Designing a minibinder against the tape measure chaperone

The target is the tape measure chaperone: MPETPQQKPPVSLKSLMTPSKTVTIDYPRFKGMTIDLCYLAREELIKLRKKCMSTKWDKKSHQPLEEFDEEKFIVQYCTAVVKGWKGLKYKYLEELLLVDISGLEPEDCLPYTQENAELLMKNANDFDSWVTETVGDLENFTGSK

The starting minibinder is: MNINEFLAWVKRLLRSGVRGEEIKRRIREKIEEIEKSDPRLARIADKIMEFFLPIIEEEVDRE

Predicted starting complex, target first:
């Protein structure tokens, strides 16, 4: 007797893909500090690149020239990948960049804002380097909770 | 050198057929060279290559 064929449509990779993923990651240098970081899939990286390009008319060659805008890149990159934090105490901030916290309680926390994140990325080299390395490694975003 | 000159250099390598691990190696060496005289440019170039190299390769392929 022939068996009824099993209809098992193949799982589509496209249906499983996501444009990005945000995870909360411990900042390794400071106890209790966590950063919400977003990994960008290729489609989102394409969008990010387009946002950072500008076109100028080059009179010498009679052709449009596309130029990468690094100032815009810094802002757009930060917006895309740094989504929040908790436990960024003012005492930790003194170790990241030159600040005056003399009127503040060192155990209190700097709130996440987009402006604060941009300032950290621009001025705190160790923070910027850690973010870039962490977001560039897909393993930090897969298989963990 | 500026970021747009660096990117033009990368595109010239891609147009000449340098790809895969060889272009990554040449980019790494170039960034290390740049770091000696312009650490800020090296940091930005490194970040851009980390995220955009495959996209730039695709842009060159569409030419």
């Amino acid at each position: 007797m022939p068996e009824t064929p099993q209809q098992k449509p193949p799982v589509s990779l496209k249906s499983l893909m996501t444009p990005s993923k945000t995870v909360t990651i411990d900042y390794p240098r400071f106890k209790g500090m966590t950063i919400d970081l977003c990994y960008l899939a290729r489609e989102e990286l394409i969008k990010l690149r387009k946002k950072c390009m500008s076109t100028k008319w080059d009179k010498k060659s009679h052709q449009p020239l596309e130029e990468f805008d690094e100032e815009k890149f810094i802002v757009q990159y930060c917006t895309a990948v740094v989504k929040g934090w908790k436990g960024l105490k003012y005492k930790y901030l003194e170790e990241l960049l030159l600040v005056d916290i003399s009127g503040l309680e060192p155990e209190d926390c700097l709130p996440y804002t987009q402006e604060n994140a941009e300032l950290l990325m621009k001025n705190a080299n160790d923070f910027d380097s850690w973010v870039t390395e962490t977001v560039g490694d897909l393993e930090n975003f897969t298989g963990s909770k | 050198m500026n970021i747009n000159e660096f990117l033009a250099w990368v595109k010239r390598l891609l147009r000449s057929g340098v790809r895969g691990e060889e272009i990554k190696r040449r980019i790494r060496e170039k960034i290390e060279e740049i770091e000696k005289s312009d650490p800020r440019l090296a940091r930005i170039a490194d970040k851009i290559m980390e995220f955009f190299l495959p996209i730039i390769e695709e842009e060159v392929d569409r030419e």

All structures and binding outcomes described here come from computation, not from measurement.

The first variant is p.Ile55Gln, and its predicted affinity is severely compromised relative to the starting design, our initial reference. Ile55, in the binder's third helix, rests against the target's Leu45 and Ile46. With glutamine there, no reliable bound arrangement emerges, probably because a polar amide is a poor partner for two hydrocarbon side chains.

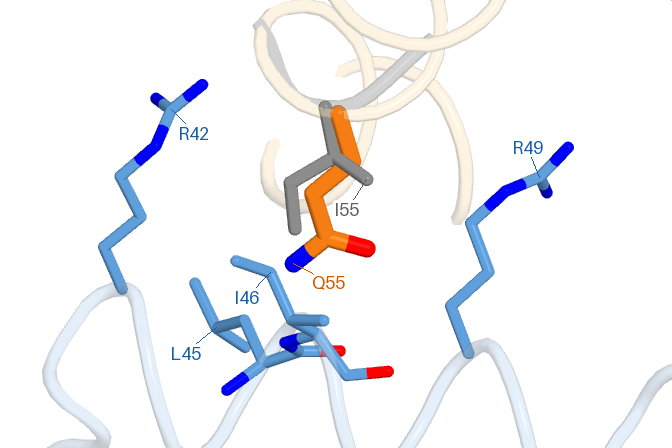
p.Ile55Gln overlaid on the reference pose, with the old side chain gray, the new one orange, and target Arg42, Leu45, Ile46 and Arg49 blue. Throughout, dashed lines are the polar contacts of just the one model drawn; the text goes by what most predictions agree on, which may be fewer bonds.

For p.Asn4Met + p.Lys47Leu, the model expects binding to fall sharply. In the reference, Asn4 on the first helix hydrogen-bonds to the backbone of target Phe68. Lys47 on the third lies against target Phe73, Tyr77 and Thr132, hydrogen-bonds to that threonine and forms a salt bridge with Asp128. Neither new side chain can supply these polar interactions, so either could explain why the variant has no convincing pose.

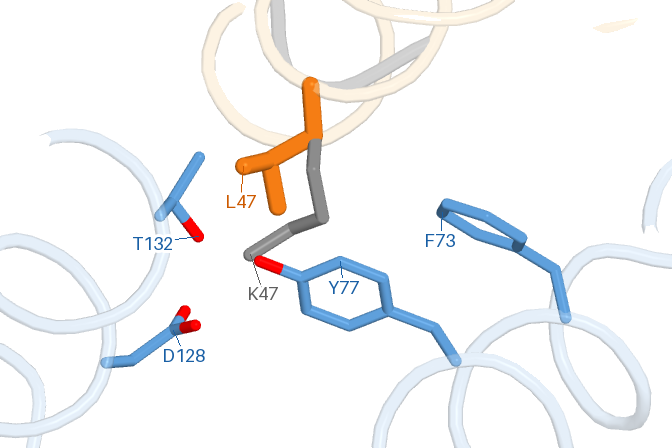
p.Lys47Leu overlaid on the reference pose beside target Phe73, Tyr77, Asp128 and Thr132.

The p.Pro54Trp + p.Ile55Arg variant is predicted to be a far weaker binder than the reference, and its placement is uncertain. The backbone of binder Pro54 originally hydrogen-bonds to target Arg42. Tryptophan adds considerable bulk there, while arginine at 55 brings a charge to the target's hydrophobic Leu45 and Ile46. Trouble at 55 would fit the glutamine result, though both substitutions may contribute.

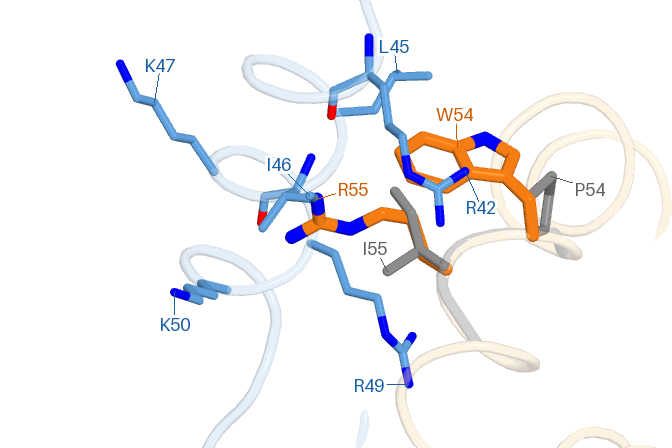
p.Pro54Trp + p.Ile55Arg overlaid on the reference pose near target Arg42, Leu45, Ile46 and Arg49.

Compared with the reference, p.Ile3Ala produces much looser predicted binding. Ile3, on the first helix, leans on target Phe68. Alanine makes no lasting contact, and the binder adopts a different pose, suggesting that the larger side chain helps hold it in position.

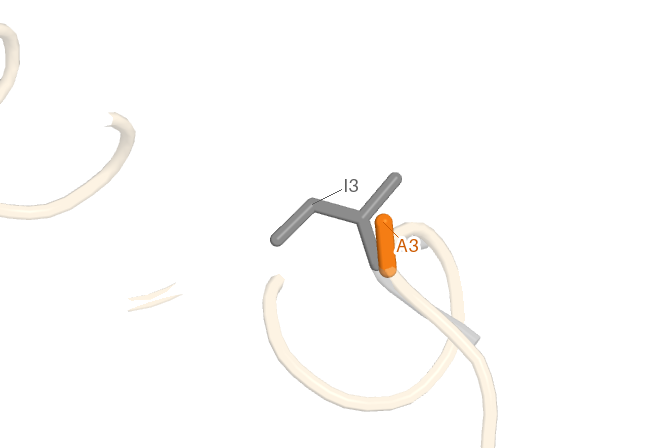
p.Ile3Ala, with the reference binder overlaid on the new pose.

So here's the deal with p.Phe51Tyr: it is expected to bind the target far worse. Binder Phe51 nestles among target Leu45, Tyr77, Thr132, Val135 and Gly136. Tyrosine keeps the first two contacts and hydrogen-bonds to Tyr77, but loses the other three. The new bond apparently cannot repay the cost of fitting a hydroxyl into this largely nonpolar pocket.

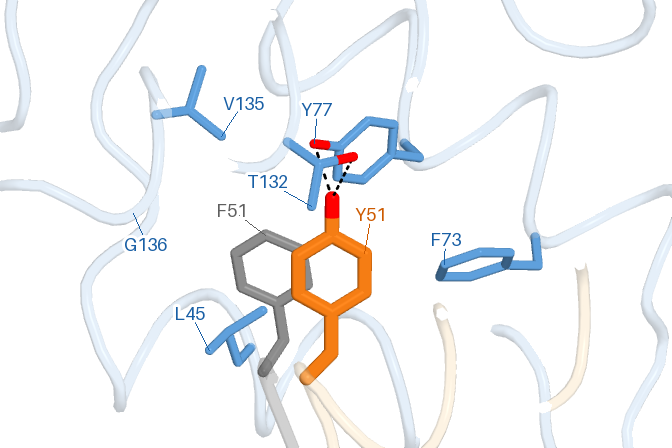
p.Phe51Tyr among target Leu45, Phe73, Tyr77, Thr132, Val135 and Gly136.

Versus the reference, p.Arg40Lys + p.Pro54Ile is predicted to bind better, and both substitutions carry forward. Arg40 has no stable target partner, whereas Lys40 grazes target Glu70. Ile54 only brushes target Arg42, in place of the earlier backbone hydrogen bond. These faint contacts explain little. Removing a proline may steady the third helix, but neither substitution is tested alone.

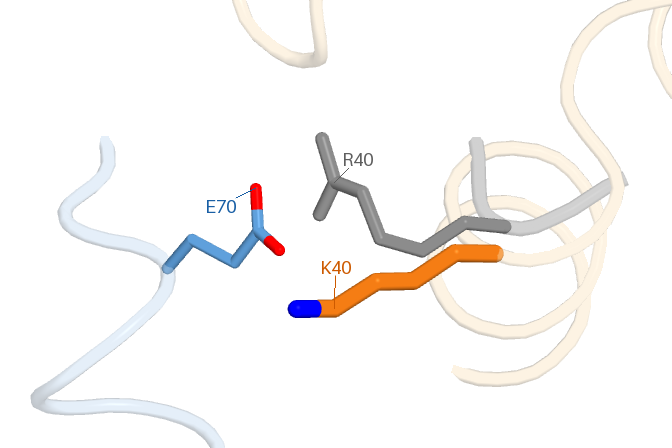
p.Arg40Lys beside target Glu70.

Predicted affinity for p.Lys47Met + p.Glu50Asp is badly compromised against the new reference. Met47 still touches target Phe73 and Thr132 but gives up Tyr77 and the Asp128 salt bridge, while the shorter Asp50 loses a glancing contact with target Gly136. Binder Phe51 and Phe52 also shed some packing. New contacts from binder Ile3 and Ile44, to target Glu70 and Ile74 respectively, do not appear to compensate.

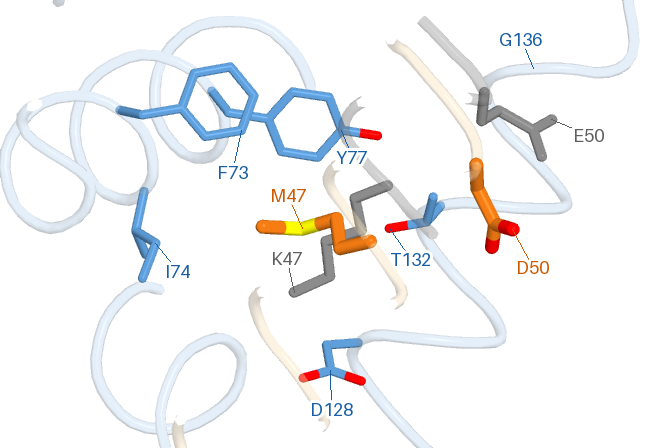
p.Lys47Met + p.Glu50Asp near target Phe73, Tyr77, Asp128, Thr132 and Gly136.

For p.Asn4His + p.Ile54Val, the model expects binding to drop steeply and finds no dependable pose. Asn4 fits against target Glu67 while bonding to the Phe68 backbone, a geometry that histidine's ring may not reproduce. Valine trims a side chain that hardly reaches target Arg42. Position 4 is therefore the likelier cause, although the pairing leaves this open.

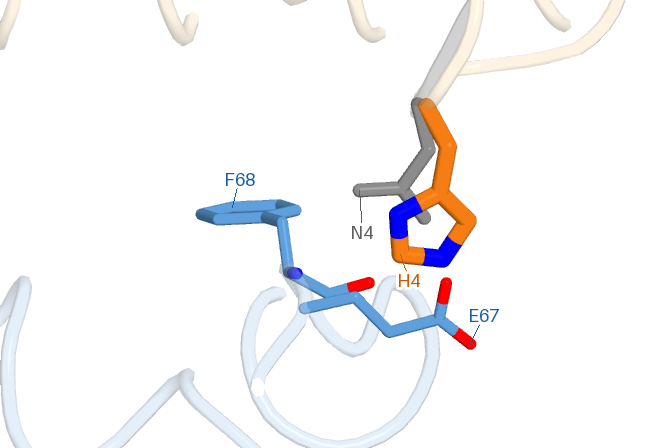
p.Asn4His overlaid on the reference pose beside target Glu67 and Phe68.

The p.Lys40Arg + p.Ile55Leu variant is modelled as a stronger binder and becomes the reference. The restored Arg40 trades a slight touch on target Glu70 for a hydrogen bond to the backbone of target Lys122. Leu55 keeps target Leu45 and Ile46 and also reaches Arg49, although binder Ile56 and Glu59 stop packing against that arginine. Leucine's branching may suit this patch better, but the gain belongs to the pair.

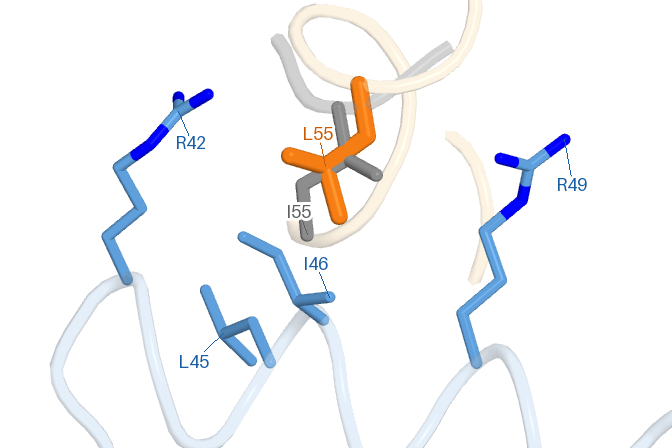
p.Ile55Leu near target Arg42, Leu45, Ile46 and Arg49.

Placing p.Phe51Asp in the binder produces far looser computed binding than the reference, with no trustworthy pose. The ring that sits against target Leu45, Tyr77, Thr132 and Val135 gives way to a small carboxylate. This would probably leave the pocket underfilled and bury a charge that prefers water.

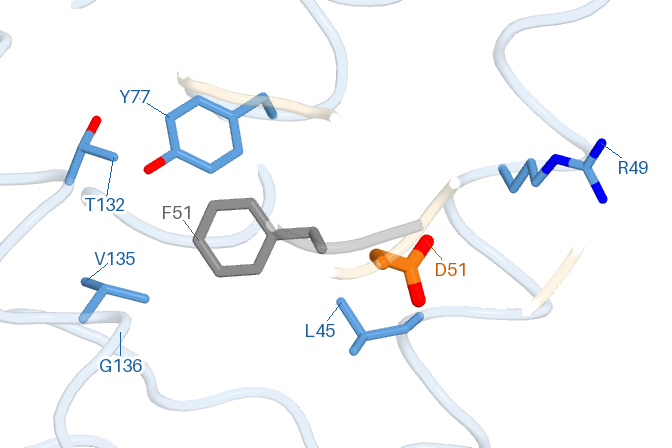
p.Phe51Asp overlaid on the reference pose among target Leu45, Tyr77, Thr132 and Val135.

With p.Ile48Trp, the story is that predicted binding gets much worse. Binder Ile48 tucks against target Phe68 and Phe73, whereas the tryptophan variant cannot be placed with confidence. Both side chains are hydrophobic, so the likely problem is too little room for the double ring.

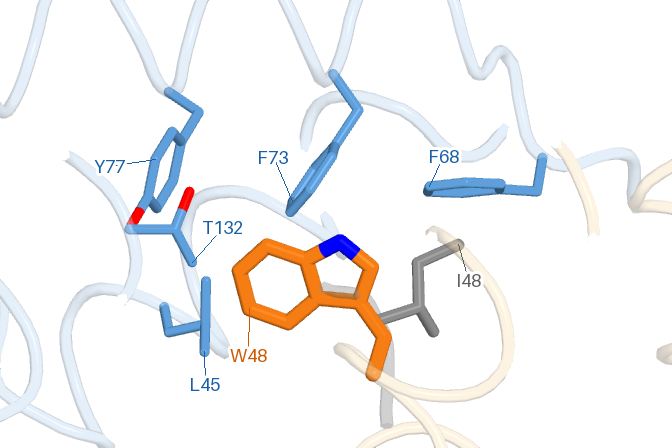
p.Ile48Trp near target Leu45, Phe68, Phe73 and Tyr77.

Against the reference, p.Leu7Phe + p.Lys47Phe is expected to bind far worse, and no clear complex emerges. Leu7 on the first helix touches target Phe68, where a rigid ring may cause crowding. At 47, phenylalanine might lie against target Phe73 and Tyr77 as lysine does, but it cannot pair with the charge on Asp128. The two effects cannot be separated.

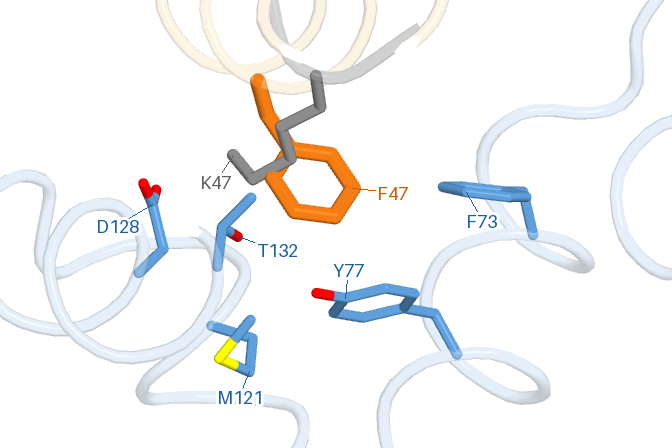
p.Lys47Phe near target Phe73, Tyr77, Met121, Asp128 and Thr132.

Computed affinity for p.Phe51Ile is heavily compromised. Isoleucine keeps target Leu45 and picks up Arg42, but no longer meets Tyr77, Thr132 or Val135. Other contacts shift too, with binder Ile48 losing target Phe68 and binder Phe52 losing target Leu48. Hydrophobicity alone seems insufficient here without the reach and flat shape of phenylalanine.

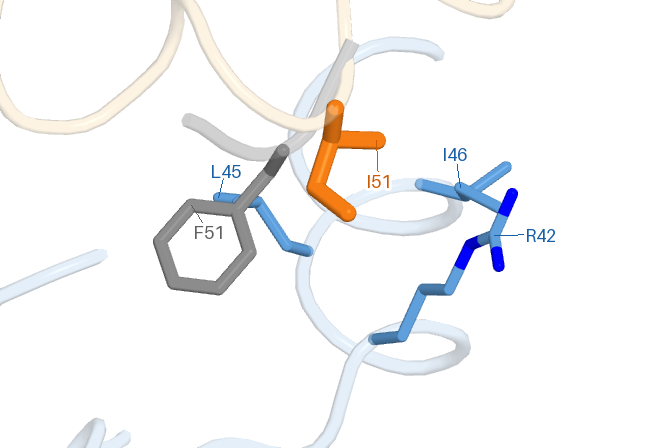
p.Phe51Ile near target Arg42, Leu45 and Ile46, with the reference binder overlaid on the new pose.

For p.Arg40Met + p.Phe52Tyr, the model expects binding to fall a long way, leaving the pose unresolved. Binder Phe52 is surrounded by target Leu45, Leu48, Arg49, Phe68 and Phe73, and an added hydroxyl may not fit among them. Methionine also replaces the arginine that bonds to target Lys122, so tyrosine cannot take all the blame.

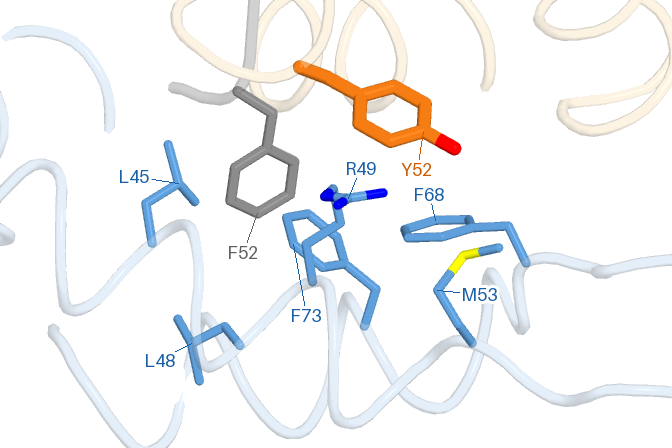
p.Phe52Tyr among target Leu45, Leu48, Arg49, Phe68 and Phe73.

The p.Glu50Lys variant is a stronger predicted binder than the reference and takes its place. Glu50 only skims target Thr132 and Gly136, whereas Lys50 settles against Thr132, which binder Lys47 now releases. Lysine's long chain may pack better, and its positive charge may suit a target helix bearing Asp128 and Glu133, though no new salt bridge appears at this position.

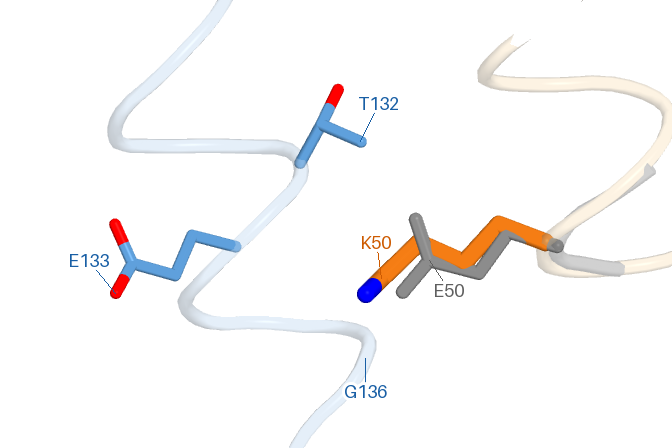
p.Glu50Lys beside target Thr132, Glu133 and Gly136.

Compared with this reference, p.Ile48Val + p.Lys50Glu produces looser modelled binding. Val48 retains isoleucine's contacts with target Phe68 and Phe73, while Glu50 leaves target Thr132 and just grazes Gly136. Undoing the favorable lysine substitution could account for the decline, so valine's own effect is unclear.

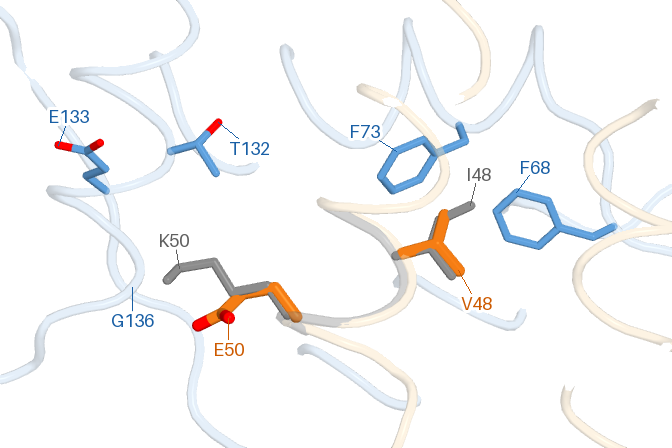
p.Ile48Val + p.Lys50Glu near target Phe68, Phe73, Thr132, Glu133 and Gly136.

Here's the deal with p.Phe51Tyr on the current reference: it is again predicted to bind far worse. This time tyrosine preserves the packing against target Leu45, Tyr77, Val135 and Gly136, and adds hydrogen bonds to Tyr77 and the backbones of Thr132 and Gly136. The contacts do not explain the loss, though stripping water from the hydroxyl may cost more than those bonds return.

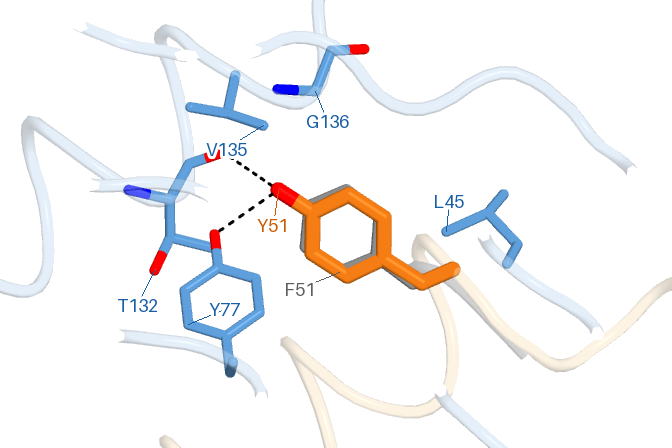
p.Phe51Tyr among target Leu45, Tyr77, Thr132, Val135 and Gly136.

Versus the reference, p.Asn4Trp + p.Lys50Ser is computed to bind much worse, without a credible pose. Tryptophan probably cannot copy the close fit of Asn4 against target Glu67 and Phe68, and serine may be too short to reach target Thr132 as lysine does. Either loss could matter.

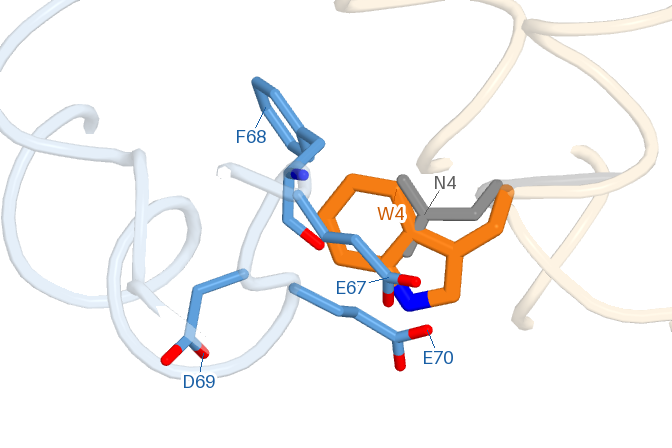
p.Asn4Trp overlaid on the reference pose beside target Glu67, Phe68, Asp69 and Glu70.

The best design overall is the starting binder with p.Glu50Lys + p.Pro54Ile + p.Ile55Leu. It is predicted to bind far better than the start, and its interface is modelled with confidence.

Its sequence is: MNINEFLAWVKRLLRSGVRGEEIKRRIREKIEEIEKSDPRLARIADKIMKFFLILIEEEVDRE

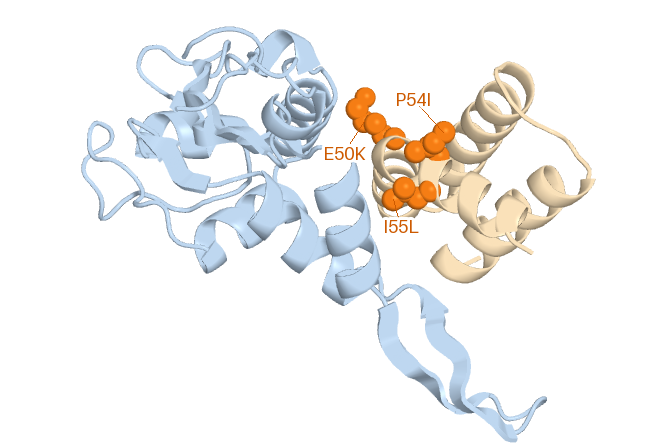
The final complex, with the target pale blue, the binder pale orange, and the side chains that differ from the start as orange spheres.

The predictions favor a binder with a closely fitted hydrophobic core on its third helix. Phe51 is the clearest case, since tyrosine, isoleucine and aspartate each fare much worse in the pocket by target Leu45 and Tyr77. Binder Ile48 and Phe52 cover target Phe68 and Phe73, and position 55 suits an aliphatic side chain such as leucine against target Leu45 and Ile46. From the first helix, Ile3 and Leu7 add further packing on target Phe68.

Around that core, the favored designs keep Asn4 for the backbone of target Phe68 and Lys47 for target Asp128, although both are only ever replaced alongside another residue. Lysine is preferred to glutamate at 50. In the final model, binder Arg40 and Arg43 pair with target Glu70 and Asp128, and binder Glu58 and Glu59 with target Arg42 and Arg49. The predictions argue against shrinking Ile3 to alanine, crowding position 48 with tryptophan, and putting polar or charged groups into the core, even where they add hydrogen bonds.